# Fitting a helical minibinder to the mitochondrial 10 kDa heat shock protein

A loop phenylalanine, with a leucine on one side and an aspartate and an arginine on the other, marks this site on the amniote mitochondrial 10 kDa heat shock protein. A 92-residue minibinder was edited against it, with each round built on and compared with the best design so far, called the reference. Nothing was tested at the bench, so the structures and the effects on binding are all a model's predictions.

Target sequence: MAGQAFRKFLPLFDRVLVERSAAETVTKGGIMLPEKSQGKVLQAKVVAVGSGSKGKGGEIQPVSVKVGDKVLLPEYGGTKVVLDDKDYFLFRDGDILGKYVD

Starting binder: SEKLKREVEEFIRMAREFLEQIVYNMYKESSGFLRRLVVKYLNEFEEDLLRQYRNLFSKKEFEKMKREAKKELAEIREEMFELIREVAEANQ

This is the structural model for those sequences.
Amino acid sequence: MAGQAFRKFLPLFDRVLVERSAAETVTKGGIMLPEKSQGKVLQAKVVAVGSGSKGKGGEIQPVSVKVGDKVLLPEYGGTKVVLDDKDYFLFRDGDILGKYVD
Amino acid sequence: SEKLKREVEEFIRMAREFLEQIVYNMYKESSGFLRRLVVKYLNEFEEDLLRQYRNLFSKKEFEKMKREAKKELAEIREEMFELIREVAEANQ
Repeated sequence: MAGQAFRKFLPLFDRVLVERSAAETVTKGGIMLPEKSQGKVLQAKVVAVGSGSKGKGGEIQPVSVKVGDKVLLPEYGGTKVVLDDKDYFLFRDGDILGKYVD
Repeated sequence: SEKLKREVEEFIRMAREFLEQIVYNMYKESSGFLRRLVVKYLNEFEEDLLRQYRNLFSKKEFEKMKREAKKELAEIREEMFELIREVAEANQ
């Protein structure tokens, strides 16, 4: 199911396809947050990765993340890509700020 | 080398498939937006290809590869523009 979309849509080189986490719209106390007071969600899950980029010796240097990783994104950048009516974002591997480890 | 030439050919094939999937999956976007996105990615892919292979080919081989890749990416652009038109007509 998800494999069809990922097989047909492969990020090239050092690109990584991510899905942002949902924005928080309600406070702990149940108060609805106004849209303009909501910060941009910077956490995302990696859904596809490119093969990496060539190093000086011609060998592929893989991206730093793998499918399933949770990552922290920069506030700006990336390209919004809509696949099967769902929003995804493409980032270069080097622009990802970090990954969460369990 | 023949290995490097095959790698470039495979990259170009993958770029075509990537852009086809963008157009097919984002058919609800305006044709103008999709054409701009296609151009944006083709420019980025060209830059990435040239940066990564510049020092792996001889100077003469690199310039030949560069000319051939630019031609193939331009052909892909035209193919994607036609695909965008077809998808827009089918979506009407």

At the outset, the binder's first helix laid Phe11, Met14, Phe18, Ile22 and Met26 along a hydrophobic strip formed by the target's Phe13, Leu12, Phe9, Leu90 and Val81. Its second helix brought Glu44 and Asp48 up to the target's Arg15, with Asp48 also reaching the target's Arg92.

## The hydrophobic strip

The first round changed phenylalanine 45 to tryptophan and leucine 56 to phenylalanine, and was predicted to be strongly harmful. The binder's Phe45 had rested on the target's Leu12, and its Leu56 against the target's Lys54 and Gly58. The variant could not be placed reliably. Both replacements are larger, so crowding is plausible, but neither can be blamed individually.

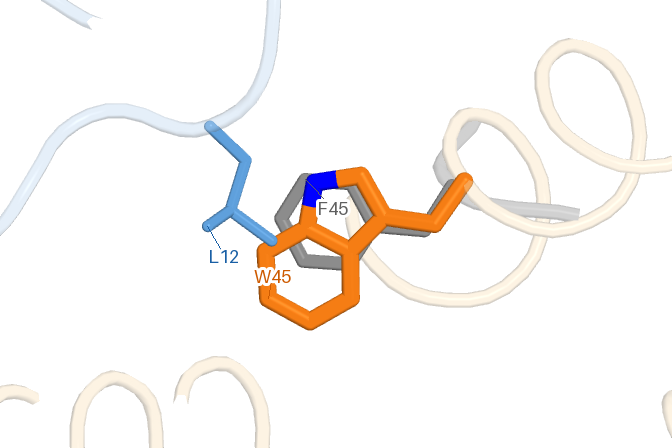
Phenylalanine 45 to tryptophan beside the target's Leu12, overlaid on the earlier pose, with the old side chain gray, the new one orange and target residues blue. Throughout, dashed lines are the polar contacts of just the one model drawn; the text counts only contacts that most of the models share.

Methionine 14 to arginine with phenylalanine 18 to valine made the design far less likely to bind, by the model. Met14 had covered the target's Leu12, and Phe18 the target's Phe9 and Leu90. No dependable pose emerged. Adding a charge while removing an aromatic ring probably left the helix poorly matched to this greasy surface.

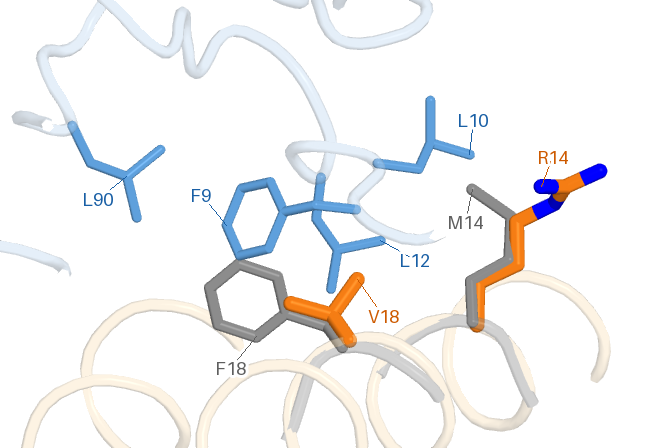
Methionine 14 to arginine and phenylalanine 18 to valine, with the target's Phe9, Leu10, Leu12 and Leu90.

Next came asparagine 25 to alanine and methionine 26 to leucine, a pair predicted to be deleterious, though less severely. The original residues had touched the target's Leu83 and Val81, respectively, and the new contacts were uncertain. Branched leucine may fit less readily than flexible methionine, but the two edits were not separated. The starting design remained the reference.

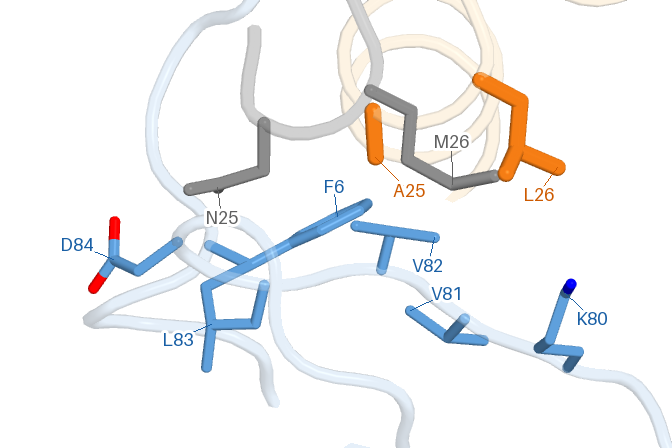
Asparagine 25 to alanine and methionine 26 to leucine, near the target's Val81, Val82 and Leu83.

## The inner faces of the helices

Changing tyrosine 41 to leucine and leucine 49 to phenylalanine was predicted to be beneficial, and both edits entered the reference. Tyr41 had hydrogen-bonded to the target's Thr79 and leaned on that residue and the target's Leu90, whereas Leu41 made no lasting contact. Position 49 went the other way, from no stable contact to a ring against the target's Phe13. The binder's Phe45 also gained contact with the target's Arg15, while its Glu7 lost a salt bridge to the target's Lys54. The aromatic pairing is an attractive explanation, although the gain belongs to the edits jointly.

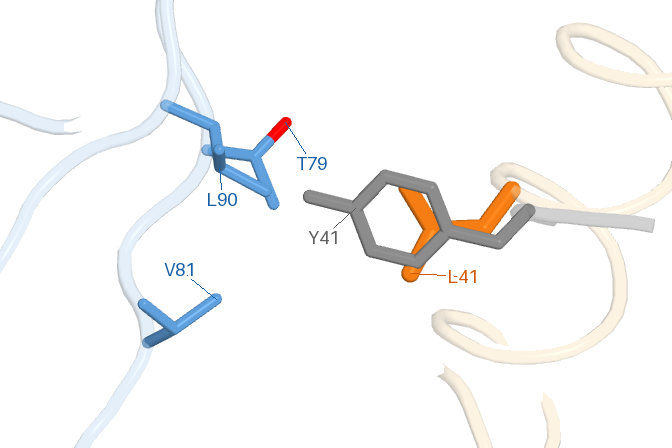
Tyrosine 41 to leucine, with the target's Thr79, Val81 and Leu90.

Alanine 15 to phenylalanine, made alone, was predicted to be very harmful. The alanine had only grazed the target's Leu12, and with a ring there the model found no convincing arrangement. That light contact probably marked a tight space with little room beyond a methyl group.

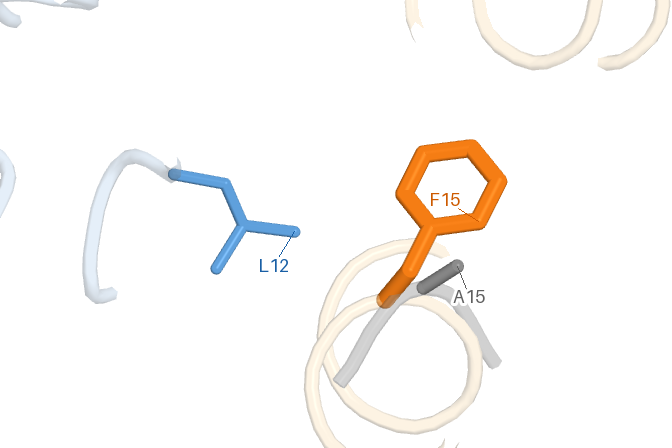
Alanine 15 to phenylalanine, next to the target's Leu12.

The following round combined alanine 15 to tyrosine with glutamate 44 to tryptophan, and the model rated binding much less likely. Another large ring replaced the methyl near the target's Leu12, and the acid that had paired with the target's Arg15 was gone. The pose was unreliable, and either crowding or the missing salt bridge could have been responsible.

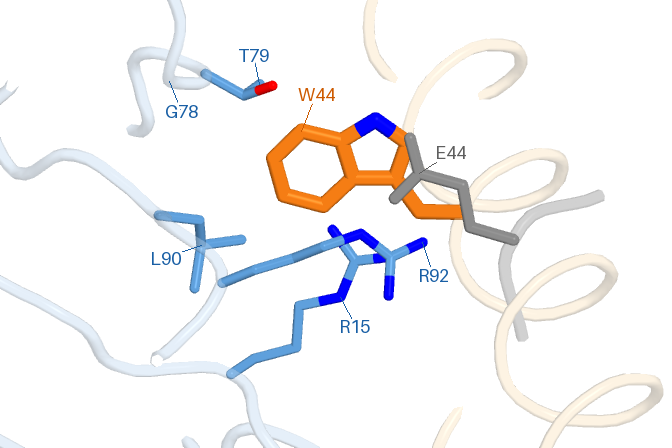
Glutamate 44 to tryptophan, among the target's Arg15, Thr79, Leu90 and Arg92.

## The central patch, the arginines and the flanking loops

Phenylalanine 18 to histidine with aspartate 48 to valine was predicted to be severely deleterious. In the reference, Phe18 nestled among the target's Phe9, Pro11, Leu12 and Leu90, while Asp48 lay against the target's Phe13 and formed salt bridges with its Arg15 and Arg92. The variant had no trustworthy placement, perhaps because a smaller, polar ring and an uncharged side chain weakened both regions at once.

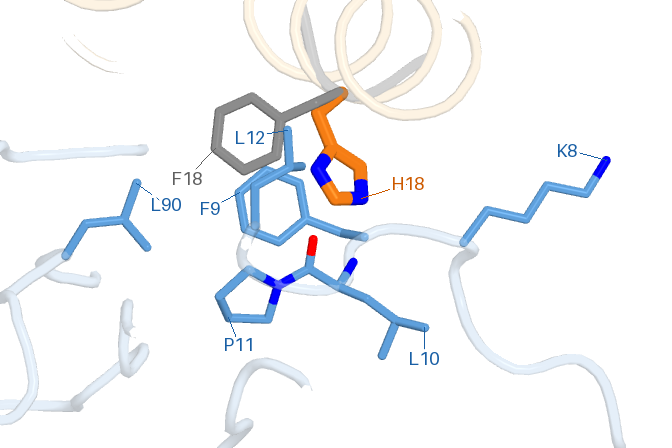
Phenylalanine 18 to histidine, superimposed on the earlier pose, with the target's Phe9, Pro11, Leu12 and Leu90.

Phenylalanine 18 to histidine was then paired with aspartate 48 to leucine, and the prediction was again strongly harmful. Leucine could in principle cover more of the target's Phe13 than valine, but it cannot pair with arginine either. The pose stayed unresolved, and since both rounds carried the histidine, neither isolated the role of the binder's Asp48.

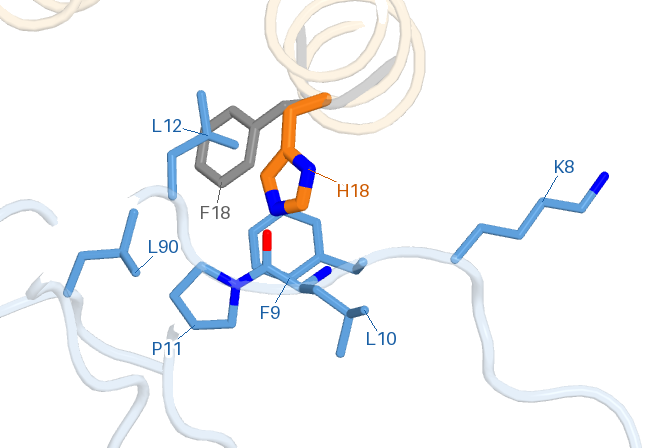
Phenylalanine 18 to histidine in this variant, laid onto the earlier pose beside the target's Lys8 to Leu12 and Leu90.

In the binder's loops, glutamate 29 to isoleucine and leucine 56 to alanine left the design far less likely to bind, according to the model. Glu29 had no persistent partner on the target, and Leu56 had rested on the target's Gly58. The variant could not be positioned with confidence. Shortening the leucine may have removed a useful edge contact, but these contacts hardly explain so large a drop.

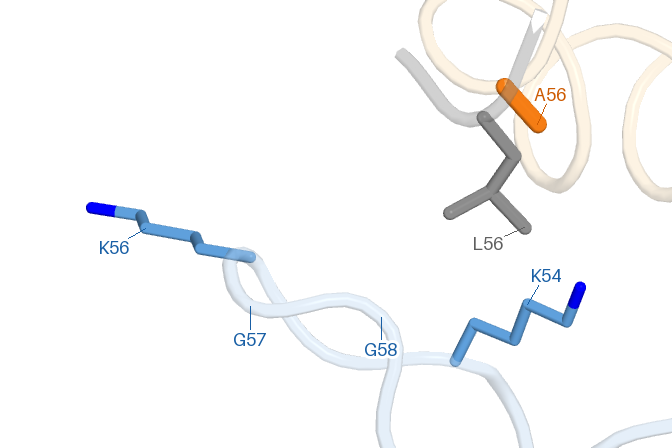
Leucine 56 to alanine, beside the target's Lys54, Lys56, Gly57 and Gly58.

Phenylalanine 18 to lysine, on its own, was predicted to be highly deleterious. A flexible, charged chain replaced the ring that had sat among the target's Phe9, Pro11, Leu12 and Leu90, and no clear pose survived. A need for broad hydrophobic coverage here would explain this, and would also fit the valine and histidine variants.

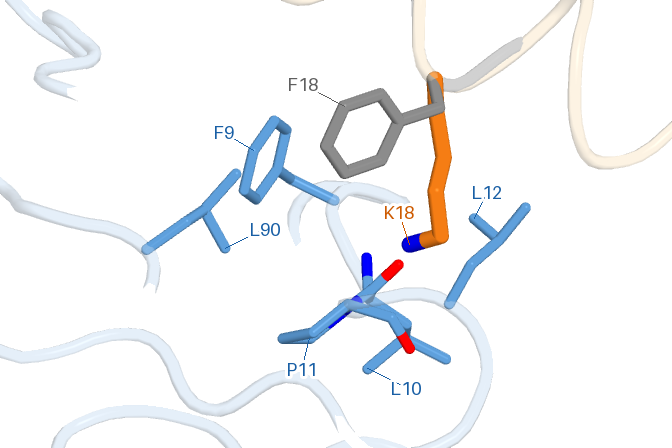
Phenylalanine 18 to lysine, overlaid on the earlier pose amid the target's Phe9, Pro11, Leu12 and Leu90.

Another single edit, aspartate 48 to asparagine, made binding much less likely in the model. Asparagine keeps roughly the same shape and should ease repulsion from the target's nearby Asp14, yet the binder no longer settled into a reliable position. The likeliest reading is that attraction to the target's Arg15 and Arg92 outweighed that repulsion, consistent with the valine and leucine variants.

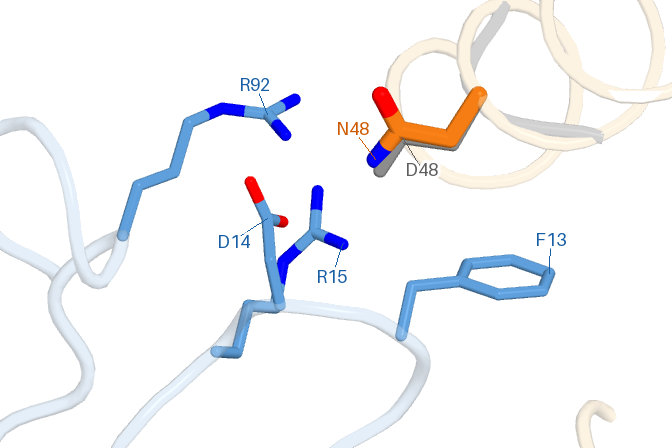
Aspartate 48 to asparagine, set on the earlier pose with the target's Phe13, Asp14, Arg15 and Arg92.

Asparagine 55 to histidine was predicted to be helpful and was carried forward. Neither side chain at this binder loop position held a steady contact with the target, so the contacts offer no explanation. The reference now contained Leu41, Phe49 and His55.

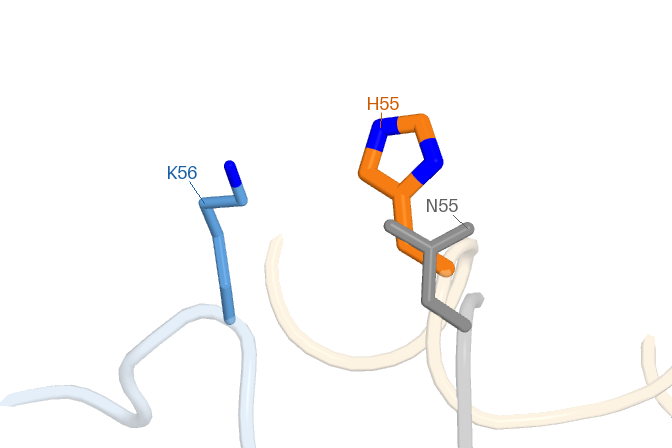
Asparagine 55 to histidine, shown with the target's Lys56.

## Around the target's Phe9, Leu12 and Phe13

Isoleucine 22 to serine together with glutamine 52 to glutamate was predicted to be very harmful. Ile22 had lain against the target's Phe9 and Val81, whereas serine merely brushed Phe9. Glu52 kept the glutamine's contacts with the target's Phe13, Ser53 and Lys54 backbone, but put a negative charge near its Asp14.

Elsewhere, the binder's Phe18 lost the target's Pro11, and its Phe45 lost the target's Arg15. The binder's Lys40 moved its hydrogen bond from the target's Thr79 to the Gly78 backbone while leaning on Thr79, and its Phe33 met the target's Lys80. Lost hydrophobic contact, charge repulsion or both might have driven this shift.

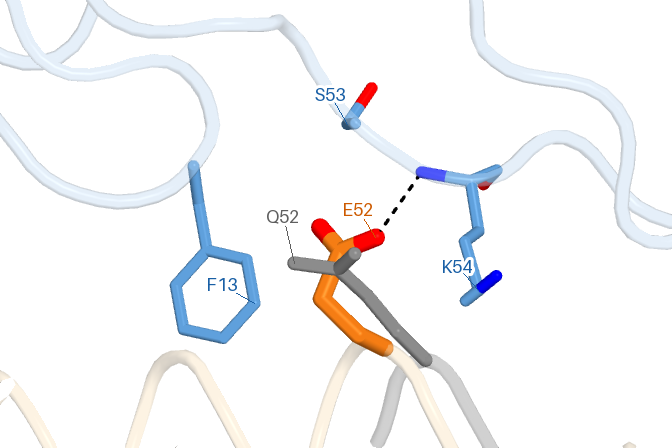
Glutamine 52 to glutamate, with the target's Phe13, Ser53 and Lys54.

With phenylalanine 45 to aspartate, the model judged the design far less likely to bind. The ring had spanned the target's Leu12 and Arg15, and the variant gave no credible pose. An acid near an arginine can look appealing, but aspartate is short and presumably could not replace the nonpolar cover over the leucine.

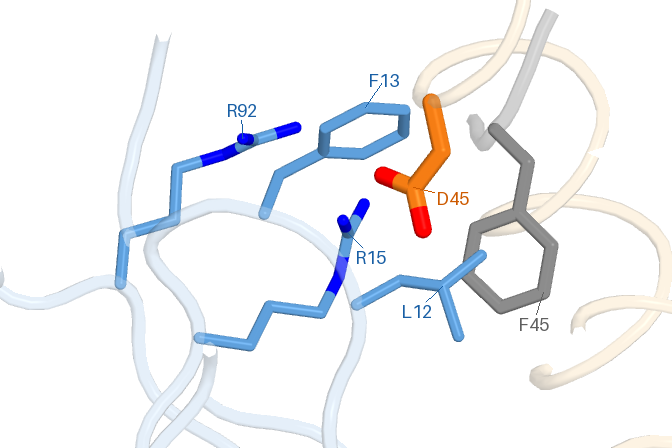
Phenylalanine 45 to aspartate, superimposed on the earlier pose near the target's Leu12, Phe13, Arg15 and Arg92.

Glutamate 7 to glutamine with methionine 14 to aspartate was predicted to be neutral, and the reference stood. Glu7 had by now only a glancing contact with the target's Lys54, and glutamine had no steady one. Asp14 just skimmed the target's Leu12, which methionine had covered. Both binder positions therefore seem tolerant, which suggests that losing Phe18 mattered more than losing Met14 in the second round, although arginine was never tried alone.

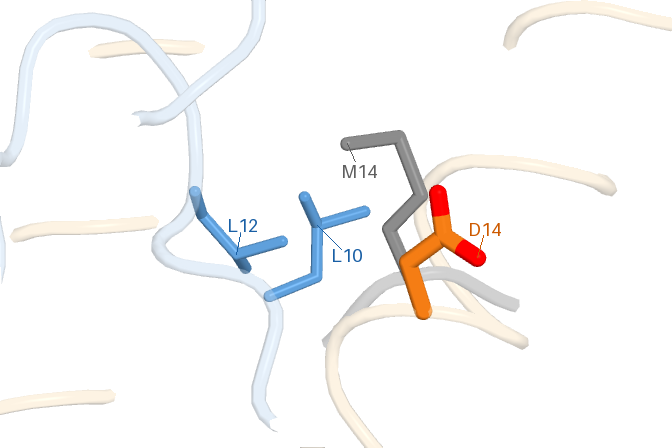
Methionine 14 to aspartate, beside the target's Leu10 and Leu12.

## The two edges of the site

Asparagine 25 to serine and glutamine 52 to glutamate were together predicted to be harmless, but brought no gain and were not kept. Ser25 still touched the target's Leu83, without the asparagine's hydrogen bond to the target's Asp84 backbone. Glu52 preserved the contacts with the target's Phe13 and Ser53 and the hydrogen bond to its Lys54 backbone, and also rested against that lysine. Tolerance of glutamate here points to the serine at binder position 22 as the likelier cause of the earlier drop.

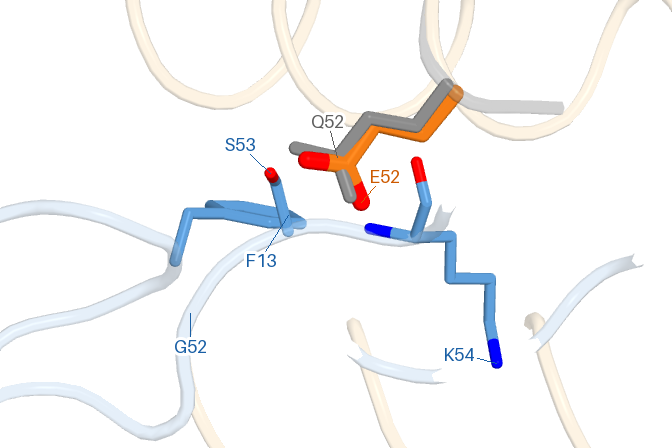
Glutamine 52 to glutamate, alongside the target's Phe13, Gly52, Ser53 and Lys54.

Asparagine 25 to glycine with methionine 26 to histidine made the design more likely to bind, by the model, and became the reference. Gly25 gave up the contacts with the target's Leu83 and Asp84 and only lightly touched its Val82. His26 kept methionine's contacts with the target's Val81 and Val82 and added a hydrogen bond to the Val82 backbone. The binder's neighbouring Tyr27 now lay against the target's Asp85 and hydrogen-bonded to it. Glycine may have let the helix end adjust while histidine satisfied a backbone group on the strand, but their contributions were not separated.

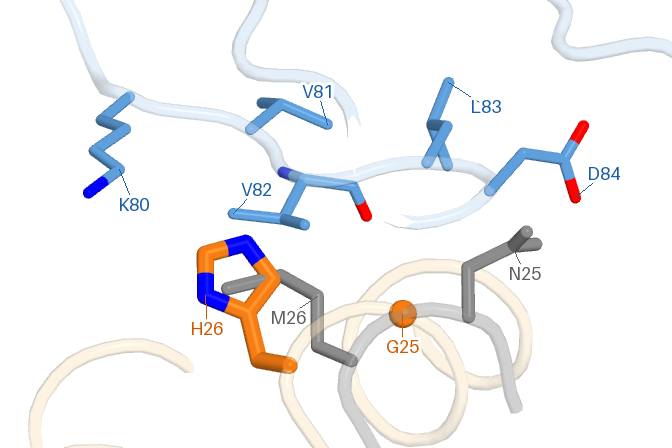
Asparagine 25 to glycine and methionine 26 to histidine, along the target's Lys80 to Asp84.

## The whole interface

That design was the best overall, with a confidently modelled interface, and was predicted to be far more likely to bind than the start. It carried asparagine 25 to glycine, methionine 26 to histidine, tyrosine 41 to leucine, leucine 49 to phenylalanine and asparagine 55 to histidine.

Final binder: SEKLKREVEEFIRMAREFLEQIVYGHYKESSGFLRRLVVKLLNEFEEDFLRQYRHLFSKKEFEKMKREAKKELAEIREEMFELIREVAEANQ

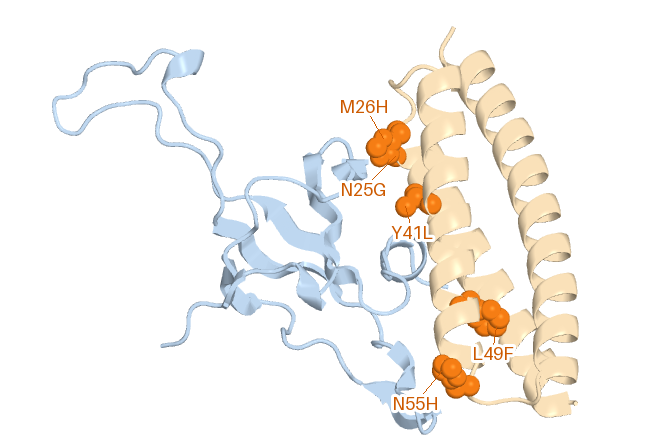
The final complex, with the target pale blue, the binder pale orange and the side chains that differ from the start as orange spheres.

Against this target, the predictions favor a hydrophobic centre with a well-placed negative charge beside it. The binder's Phe18 should cover the target's Phe9, Pro11, Leu12 and Leu90, its Phe45 should span the target's Leu12 and Arg15, and its Asp48 should pair with the target's Arg15 and Arg92. Single edits support each of these. Paired edits suggest keeping a hydrophobic side chain at binder position 22 and adding a ring at 49 against the target's Phe13, and, less firmly, keeping Glu44 and Leu56.

At the edges, the favored design uses hydrogen bonds, from the binder's His26 and Gln52 to the target's backbone and from its Tyr27 to the target's Asp85. Binder positions 7 and 14 appear more forgiving. The predictions argue against a bulky ring at binder position 15, polar or charged replacements for the rings at 18 and 45, and any loss of charge at 48.